User: The target is single-stranded DNA-binding protein from Microbacterium: MSDIITVTGNVAGPPEFKITAGGLAVANFRLGSAQRRLDRSTGTWVDDGTNWYNVSAFRGLAEHIAASVTKGEPLVVTGRLRLRAWESGGKKGVSIDIDADTVGHDLRWGTSTYTKQSTAQGAASASETTPAVAQDAWAAPGAEDAATPTLPSETPF
The starting nanobody, numbered sequentially like the target, is: QVQLVESGGGLVQAGGSLRLSCAASGAIFNLRSMTWFRQAPGKEREFVAAVFFYIDFITYLPSVKGRFTISRDNAKNTVYLQMSSLKPEDTAVYYCGGRYSSGYDDDDEKMYWGQGTQVTVSS

Computed backbone of the complex, before any changes:
Amino acid sequence: MSDIITVTGNVAGPPEFKITAGGLAVANFRLGSAQRRLDRSTGTWVDDGTNWYNVSAFRGLAEHIAASVTKGEPLVVTGRLRLRAWESGGKKGVSIDIDADTVGHDLRWGTSTYTKQSTAQGAASASETTPAVAQDAWAAPGAEDAATPTLPSETPF
Amino acid sequence: QVQLVESGGGLVQAGGSLRLSCAASGAIFNLRSMTWFRQAPGKEREFVAAVFFYIDFITYLPSVKGRFTISRDNAKNTVYLQMSSLKPEDTAVYYCGGRYSSGYDDDDEKMYWGQGTQVTVSS
Repeated sequence: MSDIITVTGNVAGPPEFKITAGGLAVANFRLGSAQRRLDRSTGTWVDDGTNWYNVSAFRGLAEHIAASVTKGEPLVVTGRLRLRAWESGGKKGVSIDIDADTVGHDLRWGTSTYTKQSTAQGAASASETTPAVAQDAWAAPGAEDAATPTLPSETPF
Repeated sequence: QVQLVESGGGLVQAGGSLRLSCAASGAIFNLRSMTWFRQAPGKEREFVAAVFFYIDFITYLPSVKGRFTISRDNAKNTVYLQMSSLKPEDTAVYYCGGRYSSGYDDDDEKMYWGQGTQVTVSS
């Protein structure tokens, strides 16, 4: 059973990217999640340190991270949590690792542009002409699905 | 099957330049990516640079960024690696690896490798 965690934070440096000799794309970055707590004596929120996470991502997600994410950007990450004890030079600590399942920009702090990626090929086919504008749920409310009752029957008799 | 053939290697003095080519032939319909790797004696293959055609993205190993440039000639199904400011530690056999689109997210068995071309940088 894996522990699942969702965290938000800022990327500390550009993601490191590589492809292993076996062809596996890997992206790694550190994510800093600033913590705040309510100071009961003043009723205000104060800084309470930063949780640091080592985030790893693989395959297509890794490729998209490397192409989309740079230092400082705010992200939301969901994935599998691992704690890894280490010891070096007489010091001990615990690294907090997340194998990411999903990564996105945290839109509380800005906007982003999405580009859908297709794996089908040969023809750059239907998608090239898809009228996304017409389908972006368009603020046109119109259709509630309930298929405006006007449709079927103007008048049956 | 796809076949990849590297060329352009050779002996060069430190500070010099070389351009490697990776030509793809055979049953290649839509390459998803082309990747340059290198392998020094006694070491594992190391990623050097990649181009991901489906998202128009290029990335490099940090130690070569700024010195190496990857590019493509679609008409010839060829990817190039322009190497400049070469250092002795760049000495290795350079391989290209290719991956084609076959549907979904993919697996490692679809990486196709070339035979390699030797690059030797003398000091």

Expert: All structures and effects here come from comparing computer-predicted complexes, not from measurements.

User: The first trial makes T59D in the nanobody's CDR2 and G103E in CDR3. T59 rests against target F17, while G103 has no stable contact. Do these changes damage the interface?

Expert: Yes, predicted binding suffers badly, and no reliable pose emerges. A carboxylate may be unwelcome beside the F17 ring, but either change could be responsible. The starting design remains the incumbent, the best so far.

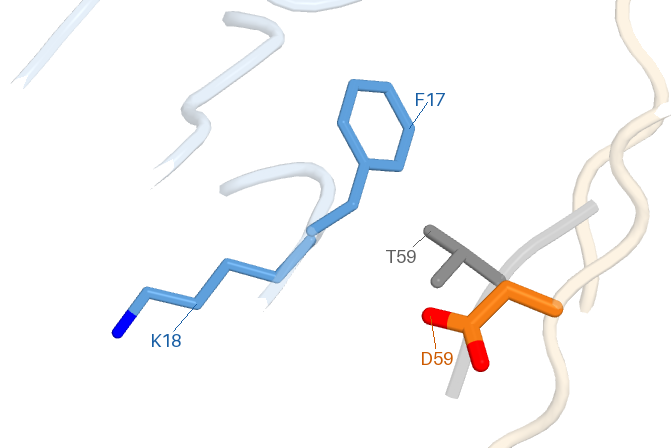
T59D near target F17 and K18, with the old side chain gray, the new one orange and target residues blue. Here and below, any dashes link polar atoms that lie close in one sampled model; only those that persist from model to model count as bonds in the text.

User: E109 in CDR3 has no lasting contact with the target. How does E109V look for binding?

Expert: Promising: predicted binding improves, and this becomes the incumbent. V109 makes no lasting contact either, but the pose shifts. Binder R99 now packs against target I19, while binder D106 meets target R59 and hydrogen-bonds to the G60 backbone. The benefit seems indirect, perhaps from removing a charge in a very acidic loop.

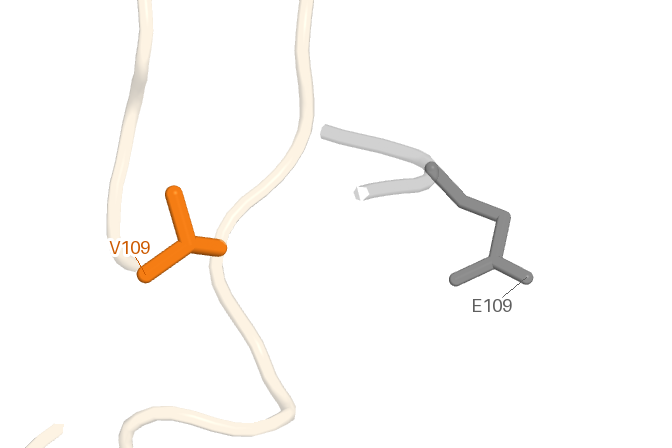
E109V, with no target residue close enough to show.

User: Y54 in CDR2 now hydrogen-bonds to target E63 and H64 and packs against both and Q117. Does Y54L cost us anything?

Expert: Yes, much of the predicted binding is lost, and the nanobody cannot be placed with confidence. Leucine lacks the hydroxyl and flat ring that probably suit this polar patch.

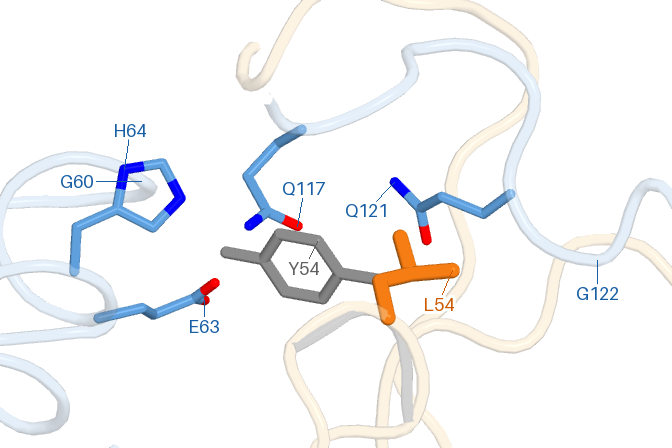
Y54L near target E63, H64 and Q117.

User: R32 in CDR1 forms a salt bridge with target E63. Would R32E leave binding unaffected?

Expert: No, predicted binding drops sharply, leaving no dependable pose. Reversing the charge likely turns attraction to E63 into repulsion.

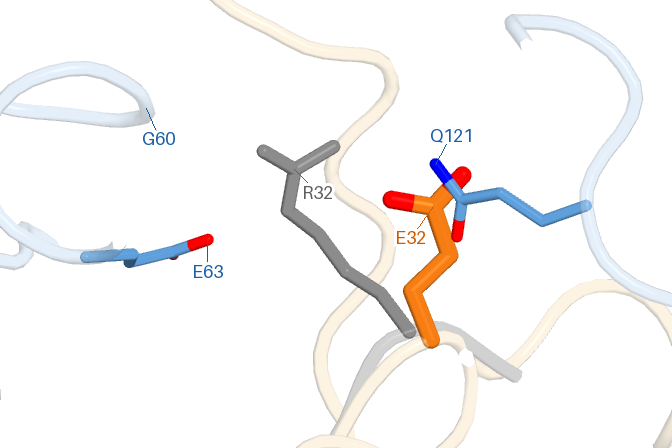
R32E near target G60, E63 and Q121.

User: T35 in CDR1 only grazes target I19, and Y54 bonds to target E63 and H64. Could T35Q with Y54L give a tighter hold?

Expert: No, the predicted hold is far looser, with no trustworthy pose. Y54L does this alone, so all we learn about glutamine is that it offers no rescue.

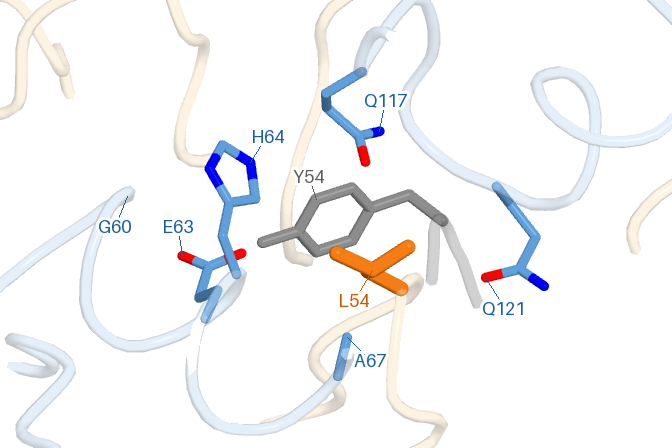
Y54L near target E63, H64, A67 and Q117.

User: F52 in CDR2 packs against target F17, I19 and E63, while Y104 in CDR3 has no stable contact. Do F52V and Y104F damage the interface?

Expert: No, they likely benefit binding, and both join the incumbent. V52 keeps F17 and E63 but gives up I19. In a shifted pose, F104 makes a backbone-to-backbone hydrogen bond with target G60 and packs against G60, H64 and Q117 through T119. Binder F57 gains target F17, and binder D106 loses its G60 bond. A smaller residue at 52 may let the loops resettle, or the more hydrophobic ring at 104 may bury more readily; neither change is isolated.

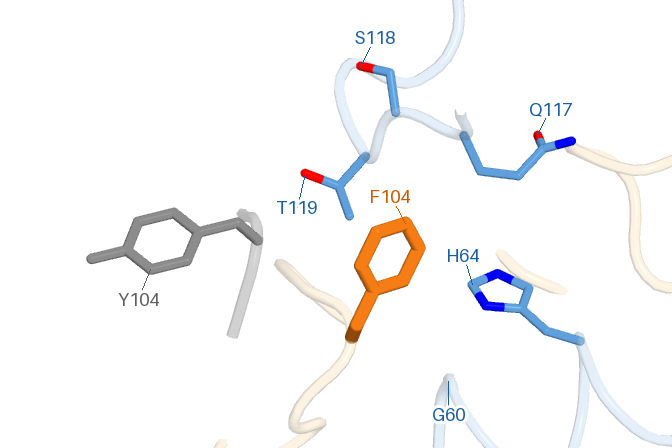
Y104F near target G60, H64, Q117, S118 and T119.

User: R32 pairs with target E63, and F104 lies against target G60, H64 and Q117 through T119. How do R32P and F104L look together?

Expert: Poor; predicted binding deteriorates greatly, and the pose becomes uncertain. Proline cannot form the salt bridge and may distort CDR1. That fits the R32E result, though leucine could contribute.

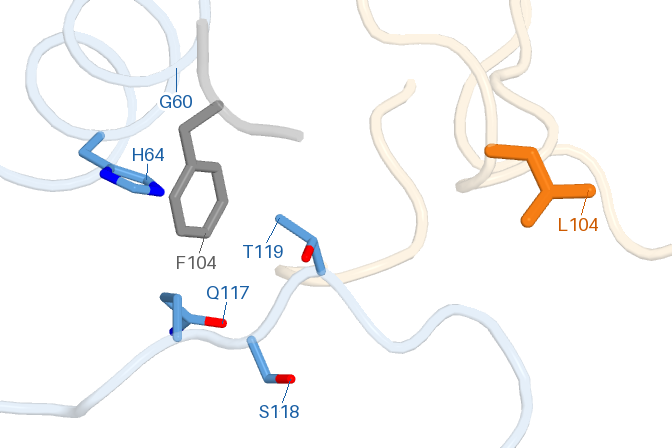
F104L near target G60, H64 and T119.

User: S102 and G103 in CDR3 each just brush target T119. Do S102L and G103L cost us anything?

Expert: Yes, a great deal of predicted binding. The pose moves, L102 has no stable contact, and L103 still only skims T119. The contacts explain little, but the loop may need small or flexible residues here.

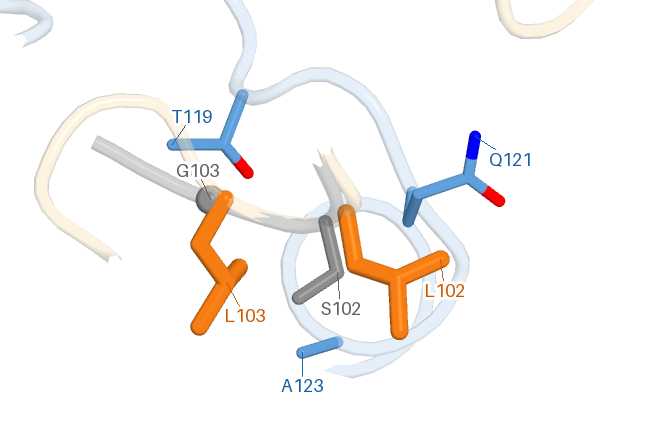
S102L and G103L near target T119, Q121 and A123.

User: N30 in CDR1 lightly touches target Q121, and T59 rests on target F17. Is it true that N30Y with T59I leaves binding unaffected?

Expert: No, predicted binding falls steeply. Y30 finds no steady partner. I59 still meets F17, but the pose shifts and binder V52 and F57 both lose that ring. Isoleucine may crowd them out, although N30Y could share the blame.

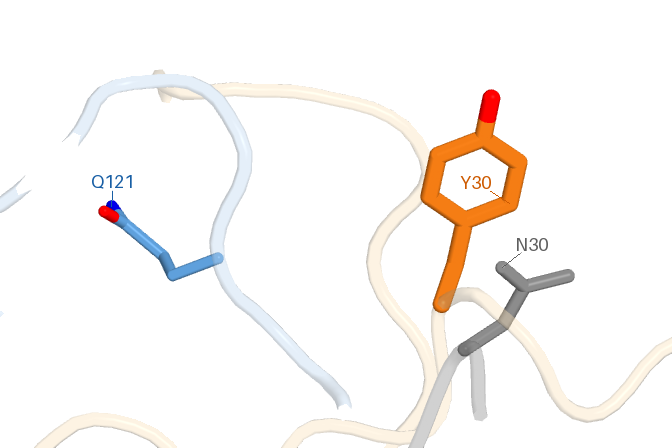
N30Y near target Q121.

User: S33 in CDR1 grazes target I19, and F57 in CDR2 covers target F17, A66 and A67. Could S33R with F57V tighten the hold?

Expert: No, the modelled hold is much looser. Yet V57 keeps those partners, and R33 packs against target I19, hydrogen-bonds to the G23 backbone and forms a salt bridge with E63. In the shifted pose, binder T35, T59 and D107 also gain contacts. However, binder R99 loses target I19 and a salt bridge to E63, and framework W113 leaves target A21. R33 may displace R99, and valine may cover its patch less fully.

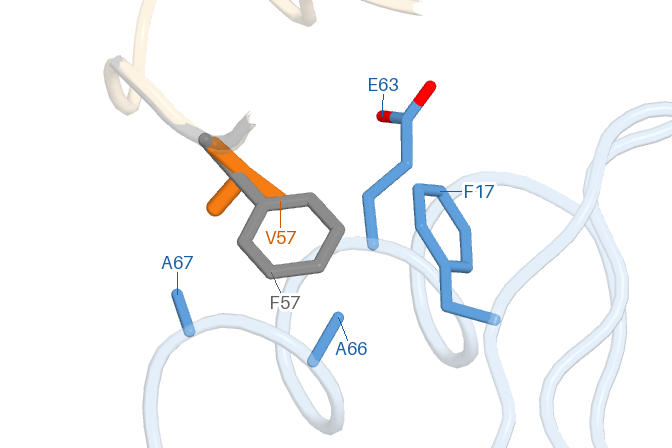
F57V near target F17, E63, A66 and A67.

User: Does S33M alone, replacing that light touch on target I19, damage the interface?

Expert: Yes, predicted binding suffers heavily. M33 packs against I19, and binder D106 gains a salt bridge with target R59. But as the pose moves, binder R32 loses its bridge to target E63, and binder V52 loses F17 and E63. Both long replacements at 33 come with lost contacts nearby, suggesting there is little room.

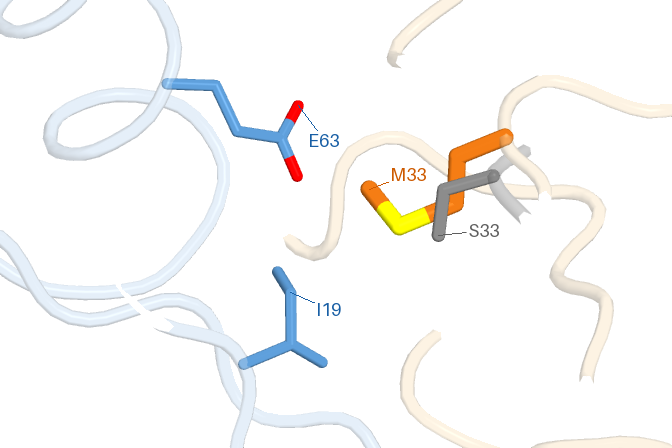
S33M near target I19 and E63.

User: T59 still sits against target F17. How does T59E look?

Expert: Poor; predicted binding deteriorates, though less severely than in the previous trial. E59 keeps F17 in a shifted pose. As with aspartate, a negative charge probably fits badly beside the ring.

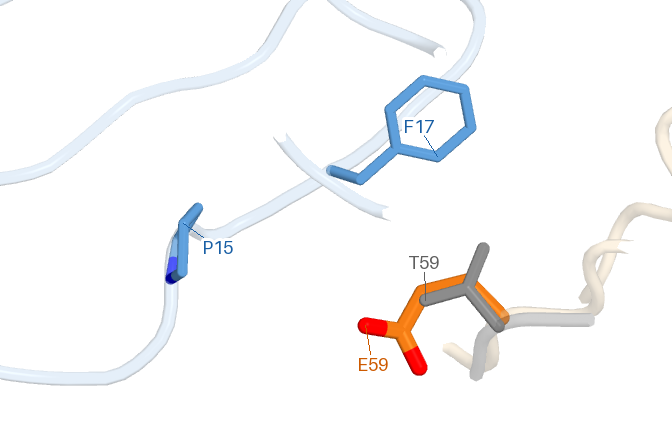
T59E near target P15 and F17.

User: T59 touches target F17. R99 in CDR3 packs against target I19 and G23, bonds to the G23 backbone and pairs with E63. Do T59A and R99T cost us anything?

Expert: No, they gain predicted binding, and both enter the incumbent. A59 keeps F17, while T99 retains only the packing on G23. The contacts do not explain the gain. Shorter side chains may relieve crowding, with binder R32 still serving E63, but neither change can claim the credit alone.

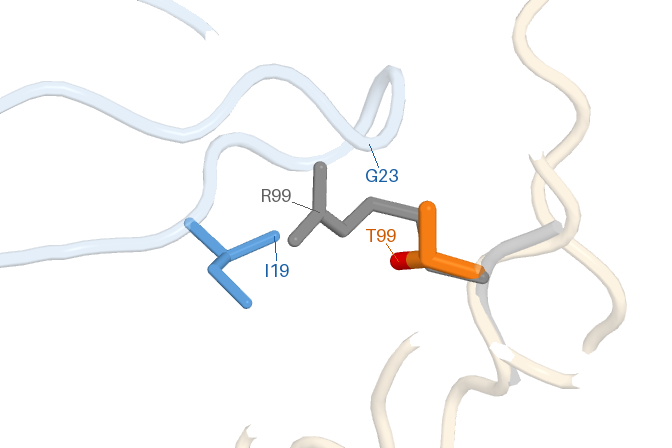
R99T near target I19 and G23.

User: F29 in CDR1 has no stable target contact. Would F29Y leave binding unaffected?

Expert: Yes, predicted binding is essentially unaffected, so the incumbent stays. The pose shifts, but Y29 also lacks a steady partner, so its hydroxyl apparently adds nothing.

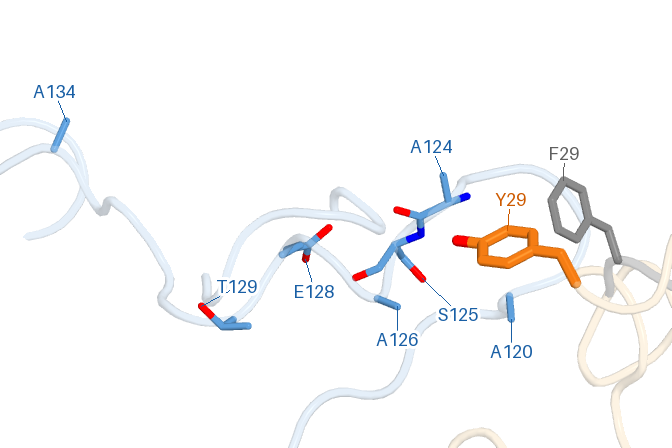
F29Y near target A124, S125, A126 and E128.

User: In this incumbent, Y54 still bonds to target E63 and H64 and touches Q117. Could Y54L give a tighter hold here?

Expert: No, the predicted hold is again far looser, with no credible pose. The improvements elsewhere apparently cannot replace the tyrosine's bonds and packing.

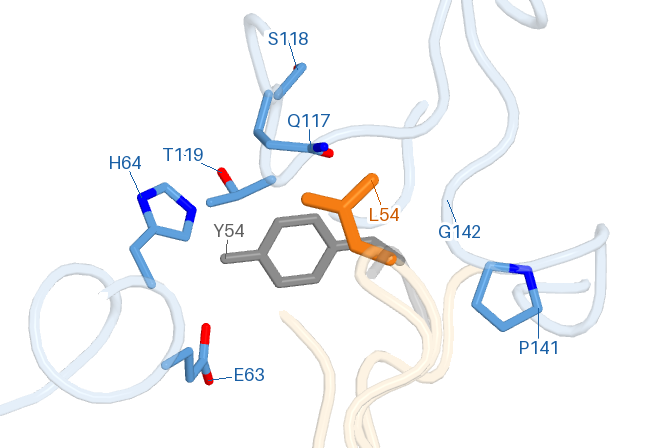
Y54L near target E63, H64 and Q117.

User: F29 has no lasting contact, while F104 bonds to the target G60 backbone and packs against G60, L61, H64 and T119. Do F29H and F104Q damage the interface?

Expert: No, binding likely holds, and the incumbent stays. The pose shifts, and neither new residue keeps a stable contact. F104 therefore seems dispensable in this setting, which points toward R32P as the trouble in the trial with F104L.

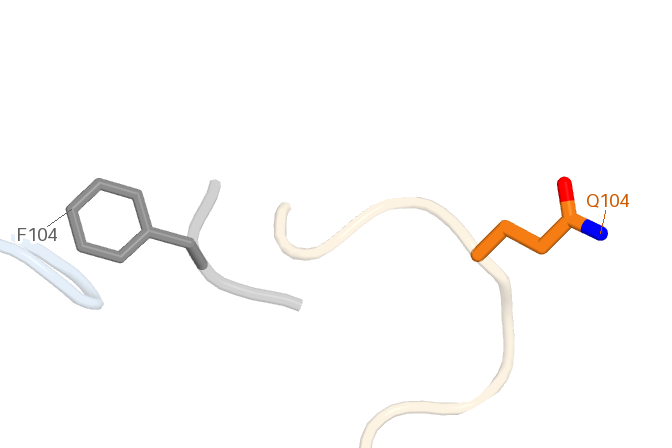
F104Q, with no target residue close enough to show.

User: In CDR1, L31 has no steady contact and T35 skims target I19. How do L31Y and T35I look?

Expert: Poor; predicted binding deteriorates sharply, and no convincing pose remains. The old contacts offer no explanation. Isoleucine might crowd I19 or tyrosine might disturb the loop, but the trial cannot separate them.

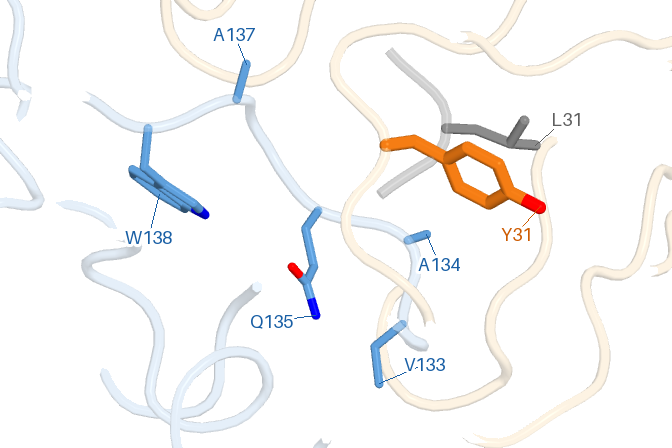
L31Y near target V133, A134, Q135 and W138.

User: Neither F29 nor L31 holds a stable target contact. Do F29I and L31F cost us anything?

Expert: No cost; predicted binding holds, and the incumbent stays. The pose shifts, with neither residue engaging the target. Position 31 can apparently accept a ring, which casts some suspicion on T35I in the previous trial.

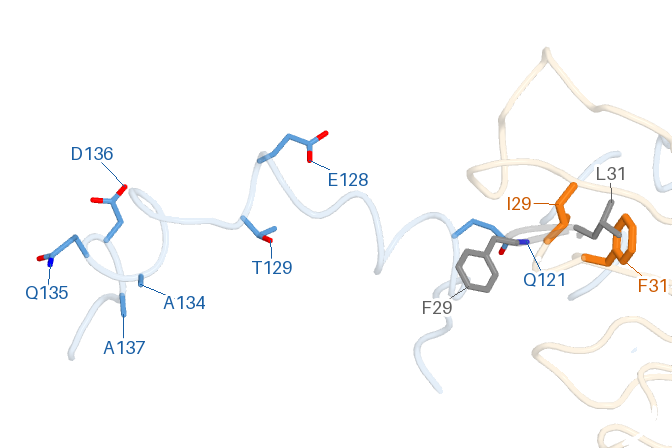
F29I and L31F near target Q121, E128, T129 and A134.

User: Which design is best overall?

Expert: The incumbent carrying F52V, T59A, R99T, Y104F and E109V. It has a confident modelled interface and is predicted to bind far better than the start.

Its sequence is: QVQLVESGGGLVQAGGSLRLSCAASGAIFNLRSMTWFRQAPGKEREFVAAVVFYIDFIAYLPSVKGRFTISRDNAKNTVYLQMSSLKPEDTAVYYCGGTYSSGFDDDDVKMYWGQGTQVTVSS

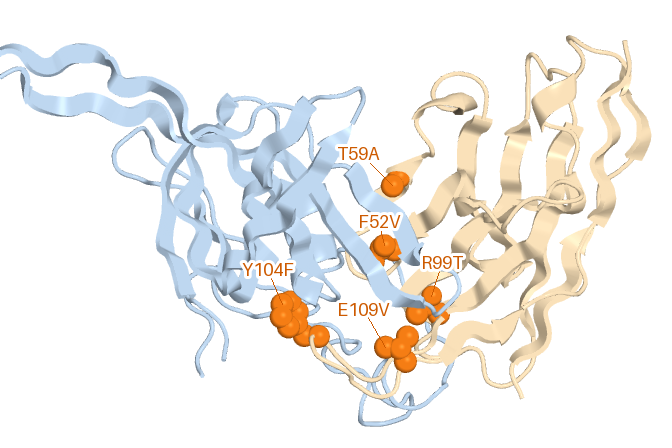
The final complex, with the target pale blue, the binder pale orange and side chains that differ from the start as orange spheres.

User: What does this target want from a binder?

Expert: The predictions favor a positive charge and a hydrogen-bonding aromatic residue facing the target helix at E63 and H64, supplied by binder R32 and Y54, with I55 packing alongside.

They also favor mostly nonpolar cover for the target stretch from F17 to G23. Binder V52, F57 and a small A59 surround F17, with F57 also reaching target A66 and A67. Framework F37, F47 and W113 cover target K18 through A21, though no trial changes them, and the compact, uncharged T99 and V109 meet target G23. Binder F104 adds contacts around target G60 but appears replaceable, and position 29 tolerates varied side chains.

The predictions disfavor losing R32 or Y54, an acid at binder position 59 and a long side chain at 33. Less certainly, since these changes come in pairs, they discourage extra bulk at 35, 59, 102 and 103. New contacts seem to be worth little when they displace the ones already holding target E63 and F17.